Fitting a minibinder to an AsnC-type protein

The binder covers a surface of the target, a bacterial HTH asnC-type domain-containing protein, where an exposed strand runs beside a helical patch of mostly nonpolar and acidic side chains. The binder is a 69-residue miniprotein that pairs its third strand with the target's strand and lays its first helix across the patch.

Target sequence: MKLDKTDLKILEILQNNGRITNAELAQKIGISPPPALDRVRKLEKAGIIKKYAAIIDPQSVGIKMFAFVEVTLRIHGSRAVKDFLEAALKLEEVLECHHVTGDADFLLKIAVGNILIYEKLLLNKLLELPQIQHLKTLVVLSSPKIETAIAVNNNDESGSEKT

Starting binder sequence: RSLEFYAKEGGSTLKAIINDNGFVIELDLDDKAAAKEIVKAFSKALREFLESDSDTSIKVKLDLDDLKQ

At the start, binder residues F23, I25, L27 and L29 form backbone hydrogen bonds with target V139, T137, L135 and Q133, respectively. The binder's helix faces target I115, L116, E119, L122, L123, L127 and E128.

All structures here are computed, and each effect comes from comparing predicted interfaces rather than from measurement. Each round makes a substitution in the reference, the best binder so far, which is initially the starting design.

Is D28->N, in the binder's third strand, a help, a hindrance or neither for binding the target?

Result: Neither, really, according to the prediction, so the reference stays. The aspartate hydrogen-bonds to target H134, whereas the uncharged asparagine simply rests against it. The backbone hydrogen bond from binder L27 to that histidine also goes, and binder R47 moves away from target L116 and the like-charged K120, with no clear net effect.

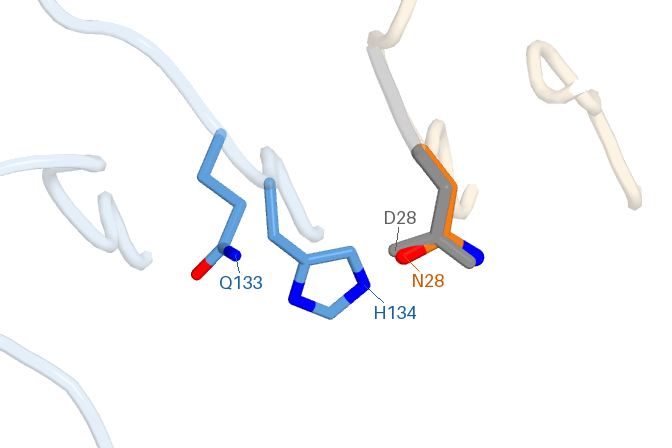
D28->N beside target Q133 and H134, with the old side chain in gray, the new one in orange and target residues in blue. In every panel, a dashed line is a polar contact in that particular model; only those that persist from model to model count as bonds in the text.

How would you characterise the binding outcome of L46->I, in the binder's first helix?

Result: Predicted binding is essentially unchanged, and leucine stays. Isoleucine, equally large and nonpolar but branched nearer the backbone, keeps the contact with target I115 and adds one with E119. Elsewhere, the salt bridge from binder K32 to target E128 disappears, as does the close approach of binder R47 to target K120.

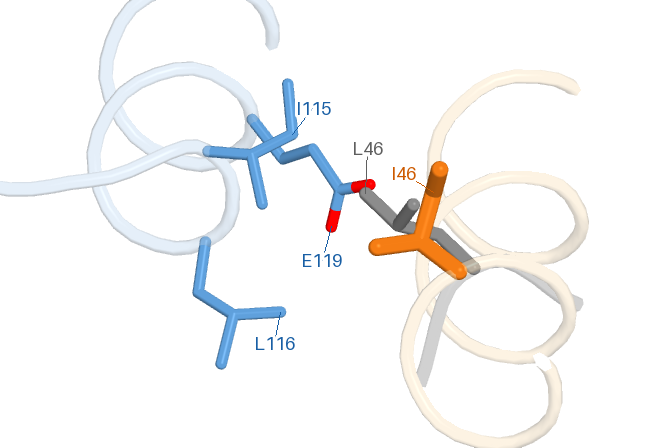
L46->I with target I115, L116 and E119.

What is D28->K, a charge reversal on the binder's strand, likely to do to binding?

Result: Likely nothing, as modelled, and it is not kept. Lysine gives up the hydrogen bond to target H134 and only grazes that residue and Q133. Binder L27 also loses its backbone bond to H134, and binder L29 leaves target L127. Charge at position 28 seems to matter little.

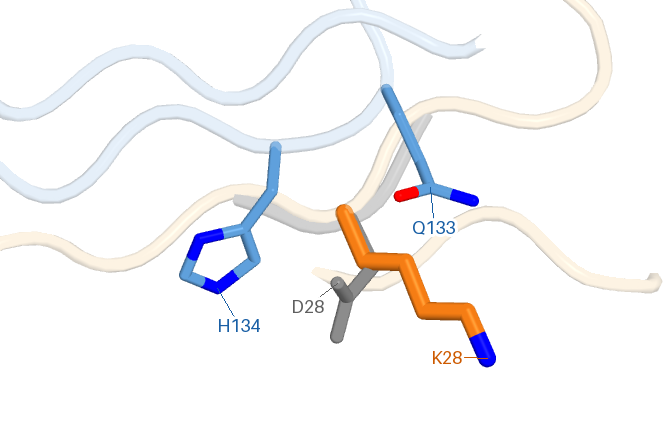
D28->K near target Q133 and H134.

What is your verdict on G22->Y, which adds an aromatic ring to the binder's third strand: help, hindrance or neither?

Result: A help to predicted binding, and this design becomes the reference. Tyrosine, like glycine before it, only brushes target L141, and binder L29 loses its contact with target L127, so the contacts do not explain the gain. One possibility is that tyrosine, which generally suits strands better than flexible glycine, steadies the binder's pairing strand.

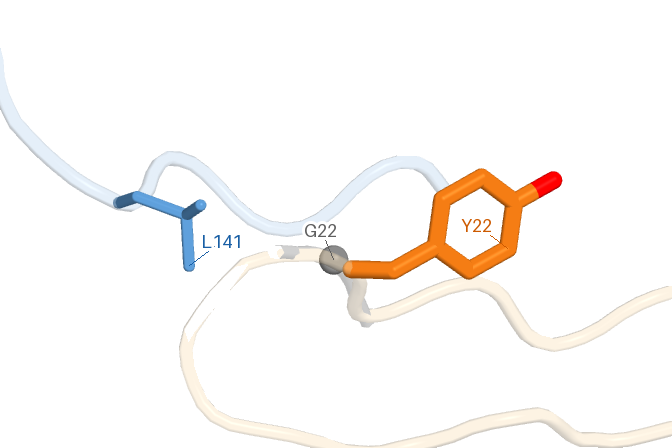
G22->Y next to target L141.

With Y22 in place, how does binding fare under D28->T?

Result: Computed binding is about the same, and the reference stands. Threonine's hydroxyl preserves the hydrogen bond to target H134 without a negative charge. A contact between binder A35 and target L127 drops out at no evident cost.

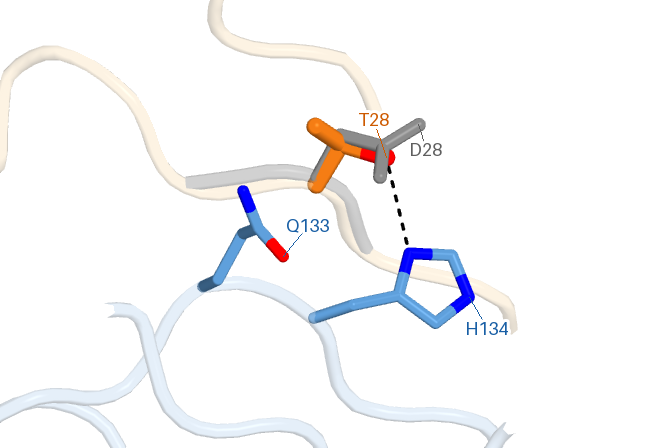
D28->T with target Q133 and H134.

What is the likely effect of F23->Y, which adds a hydroxyl to a ring on the binder's strand?

Result: It is expected to diminish binding, so phenylalanine stays. Both rings lie against target I115 and V139, the backbone bond to V139 survives, and tyrosine also reaches target L141. No lost contact accounts for the setback, though placing a polar hydroxyl among nonpolar side chains may be costly.

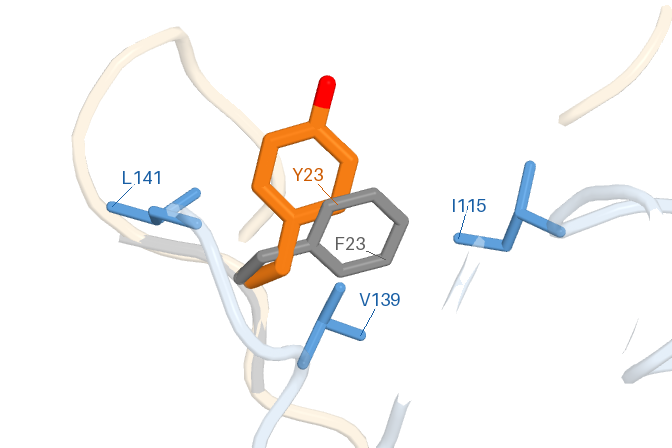
F23->Y among target I115, V139 and L141.

Does F23->L, a smaller nonpolar side chain at the same position, help, hinder or do neither?

Result: It hinders predicted binding and is dropped. Leucine keeps the contacts with target I115 and V139, along with the backbone bond. Since the partners are the same, the difference may lie in how well the space is filled. Taken with tyrosine, this suggests a preference for a broad, wholly nonpolar ring.

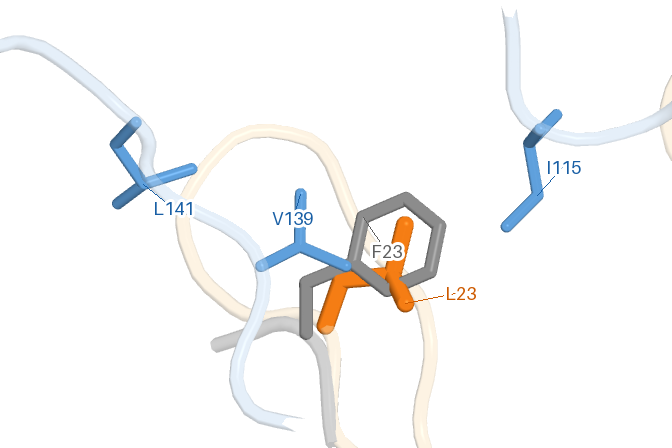
F23->L with target I115, V139 and L141.

How would you describe binding after D28->I, which makes this strand position nonpolar?

Result: Much the same in the prediction, so aspartate remains. Isoleucine leans on target H134 instead of hydrogen-bonding to it, and the backbone bond from binder L27 to H134 is lost. Acidic, basic, neutral polar and nonpolar residues all fare alike here, which implies that the side-chain hydrogen bond is dispensable.

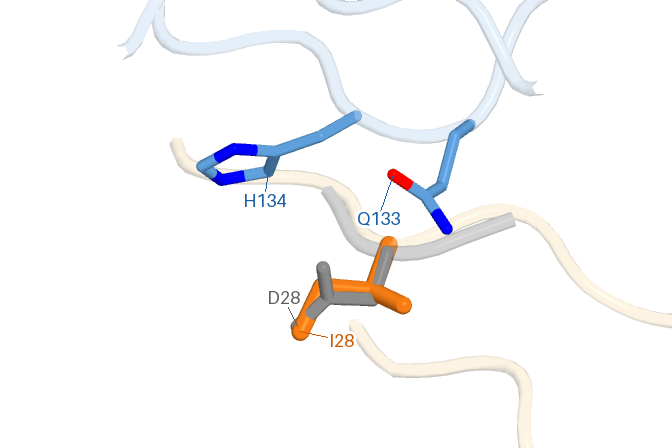
D28->I beside target Q133 and H134.

What is V24->Y, on the binder's pairing strand, likely to do to binding?

Result: It is predicted to diminish it greatly, and it is discarded. Valine sits against target K136 and L138, while tyrosine keeps only K136. Binder F23 loses its backbone bond to target V139, and binder E26 loses contact with K136, although binder L29 gains contacts with target L127 and I132. The bulky ring probably disturbs one end of the strand pairing.

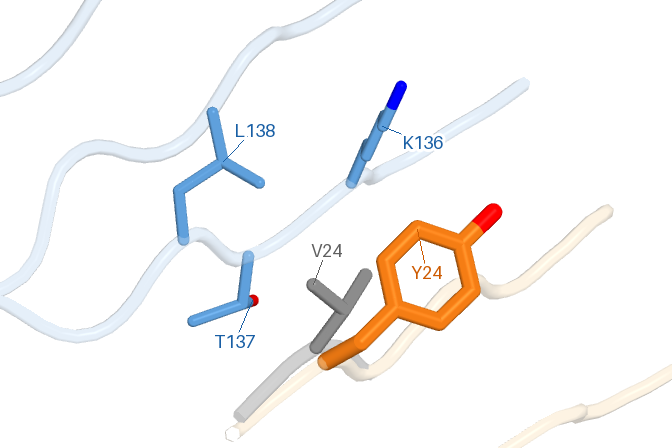
V24->Y facing target K136, T137 and L138.

Would you call V24->A, which shrinks the same side chain, a help, a hindrance or neither?

Result: A hindrance to modelled binding, though less so than tyrosine, and valine stays. Alanine gives up valine's packing against target K136 and L138 and only skims T137 and L138. The position appears to need enough bulk to reach the target, but not so much that it crowds the paired strands.

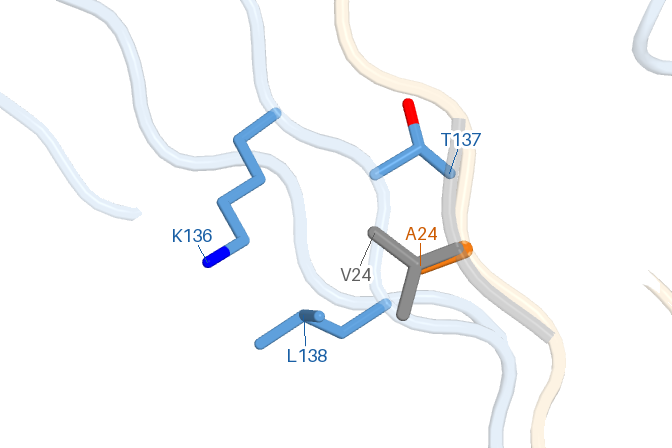
V24->A opposite target K136, T137 and L138.

What binding outcome do you expect from L46->T, a smaller and more polar residue in the binder's helix?

Result: Improved predicted binding, and T46 joins Y22 in the reference. In the outgoing reference, leucine touches target I115 and L116. Threonine retains both and also contacts and hydrogen-bonds to target E119. Binder F42 now meets E119 too, while binder V39 loses target L127. Isoleucine reaches E119 without a benefit, so the hydroxyl's bond to the carboxylate is a plausible source of the gain.

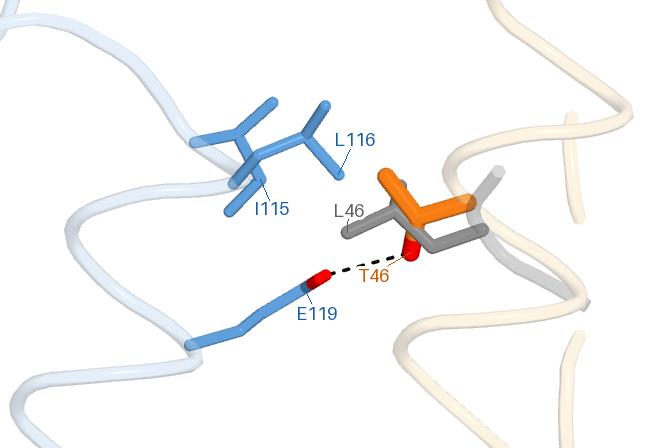
L46->T with target I115, L116 and E119.

What might F42->W, a larger aromatic in the binder's helix, do to binding?

Result: It sharply diminishes computed binding, so the reference holds. Phenylalanine lies against target E119, and tryptophan extends to I115 and Y118 as well. However, binder T46 loses target I115 and L116, and binder L50 also loses L116. The larger ring seems to win its own contacts by displacing its neighbours along the helix.

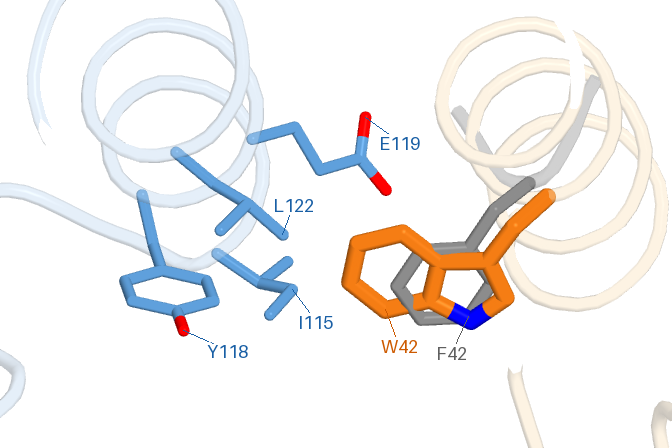
F42->W amid target I115, Y118, E119 and L122.

Is L27->V, on the binder's strand, a help, a hindrance or neither?

Result: Neither, as far as the prediction goes, and leucine is retained. The shorter valine no longer reaches target L127 and L135 with its side chain, but the backbone bonds to H134 and L135 persist. Packing of binder A35 against target L127 and of binder S43 against target E119 also lapses. The backbone pairing may matter more here than side-chain reach.

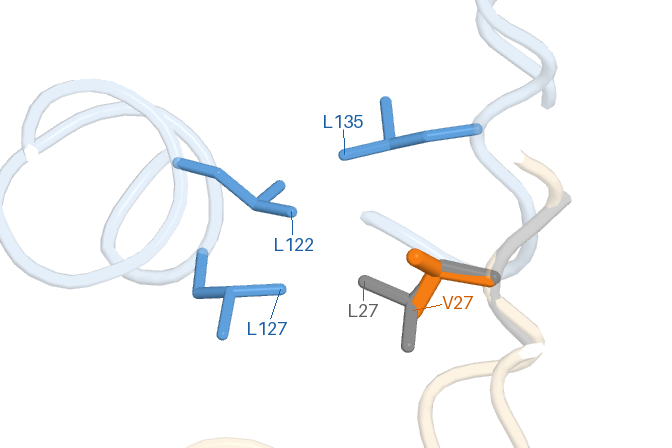
L27->V near target L122, L127 and L135.

How would you characterise binding with V39->F, where the binder's helix faces a group of target leucines?

Result: Severely impaired in the prediction, so valine stays. Phenylalanine keeps valine's contacts with target L122 and L123 and adds E119. Yet binder A35, K40 and S43 lose their packing against target L127, L123 and E119, respectively. Losses on both sides of the ring suggest that it props the helices apart, even though its nonpolar chemistry suits the patch.

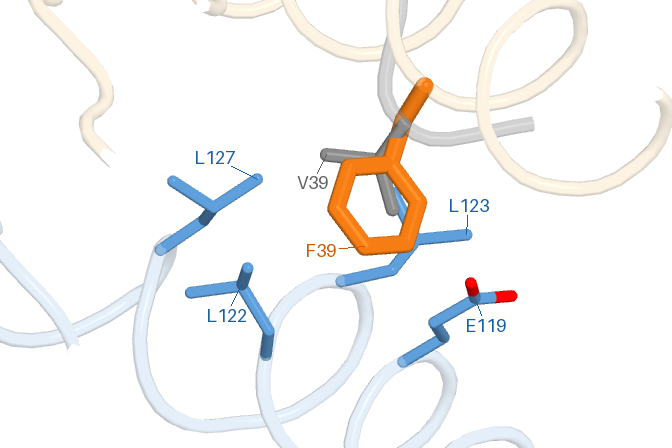
V39->F with target E119, L122, L123 and L127.

What is I25->H, in the middle of the binder's pairing strand, likely to do?

Result: It is expected to weaken binding by a wide margin and is not adopted. Histidine keeps isoleucine's contact with target Y118 and backbone bond to T137, and adds packing and a hydrogen bond with T137. Despite other new contacts farther away, the binder's strand suffers: V24 loses target K136, E26 its hydrogen bond to target H134, and L27 its contact with target L127. A polar ring probably fits poorly in this largely nonpolar space.

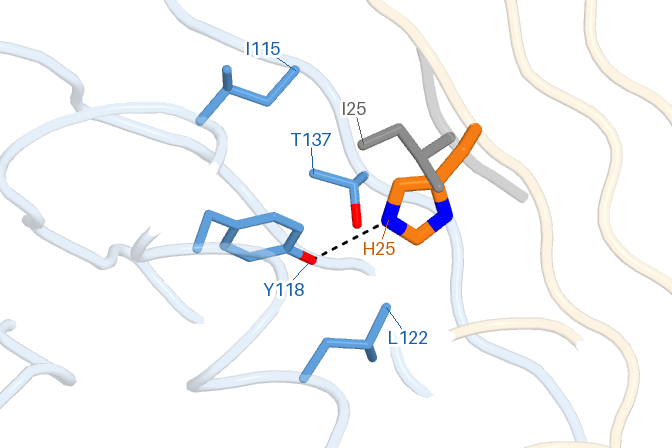
I25->H among target I115, Y118, L122 and T137.

What is your verdict on F42->N, which trades the helix's ring for a small amide: help, hindrance or neither?

Result: A major hindrance to predicted binding, and phenylalanine remains. Asparagine scarcely reaches target E119, and binder V24 loses target K136. These modest changes hardly explain so large a drop. Since tryptophan also fares badly, phenylalanine may have the size and nonpolar character needed to hold the binder's helix in position.

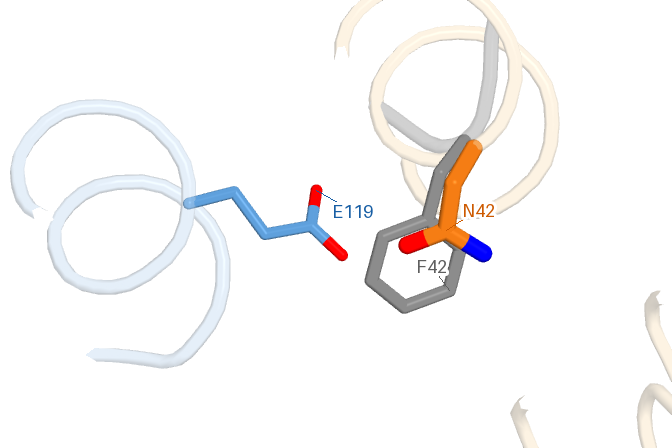
F42->N beside target E119.

How does binding respond to L50->M, farther along the binder's helix?

Result: Modelled binding is about unchanged, and the reference keeps leucine. The flexible methionine maintains the contact with target L116 and adds I115, but binder T46 loses its packing against both. The substitution appears to redistribute contact over the same nonpolar spot.

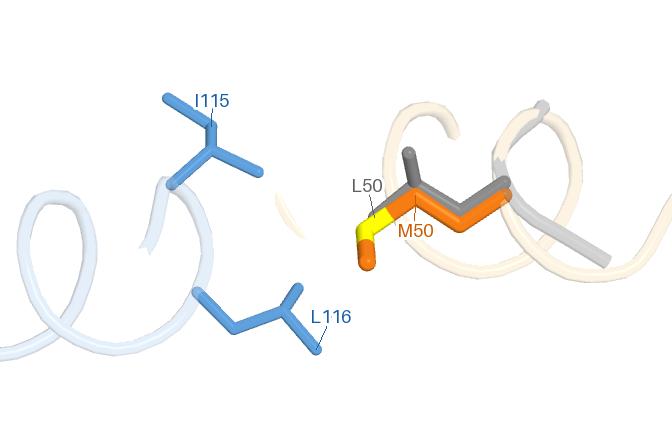
L50->M with target I115 and L116.

What is I25->D, which adds a negative charge to the binder's strand, likely to do to binding?

Result: Likely diminish it greatly, by the prediction, so isoleucine stays. Aspartate keeps the backbone bond and hydrogen-bonds to target Y118 and T137, but no longer packs against Y118. Binder V24 loses target K136, binder K32 trades its salt bridge with target E128 for a bond to the backbone of target L127, and binder V39 regains that leucine. As with histidine, new hydrogen bonds apparently cannot repay the cost of burying a polar group here.

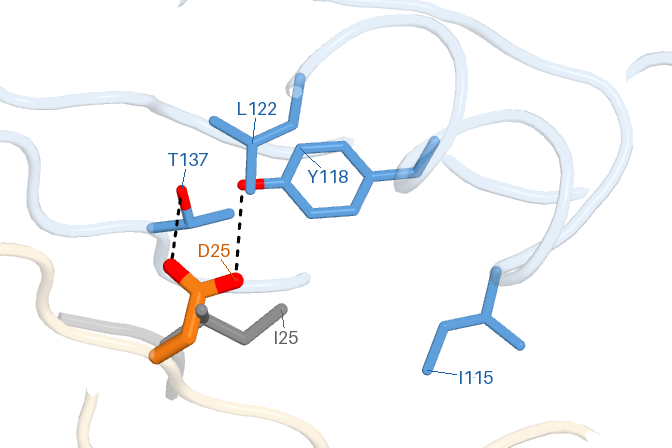
I25->D among target I115, Y118, L122 and T137.

The best design overall carries G22->Y/L46->T. It is predicted to bind far better than the starting design, and its interface is modelled with confidence.

Final binder sequence: RSLEFYAKEGGSTLKAIINDNYFVIELDLDDKAAAKEIVKAFSKATREFLESDSDTSIKVKLDLDDLKQ

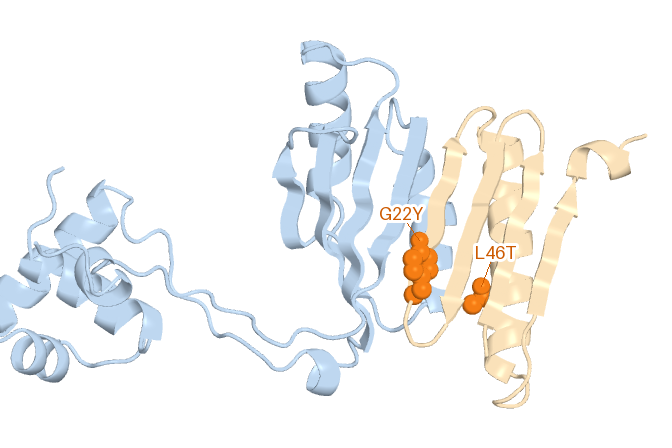
The whole final complex, with the target in pale blue, the binder in pale orange and the side chains from G22->Y/L46->T as orange spheres.

Against this target, the predictions favor a binder strand whose backbone pairs with the target from Q133 to V139. On that strand they prefer phenylalanine at 23 against target I115 and V139, a compact valine at 24 against K136 and L138, and a nonpolar isoleucine at 25 against Y118. Tyrosine is preferred to glycine at 22, despite making little contact. Binder position 28 accepts varied chemistry, and 27 tolerates valine.

On the binder's helix, the predictions favor a small nonpolar valine at 39 against target L122 and L123, phenylalanine at 42, and threonine at 46, which touches target I115 and L116 while hydrogen-bonding to E119. Leucine or methionine serves at 50. They disfavor bulkier rings at binder positions 24, 39 and 42, the smaller side chains tried at 23, 24 and 42, and polar groups at 23 and 25, even when the new residue makes extra contacts of its own.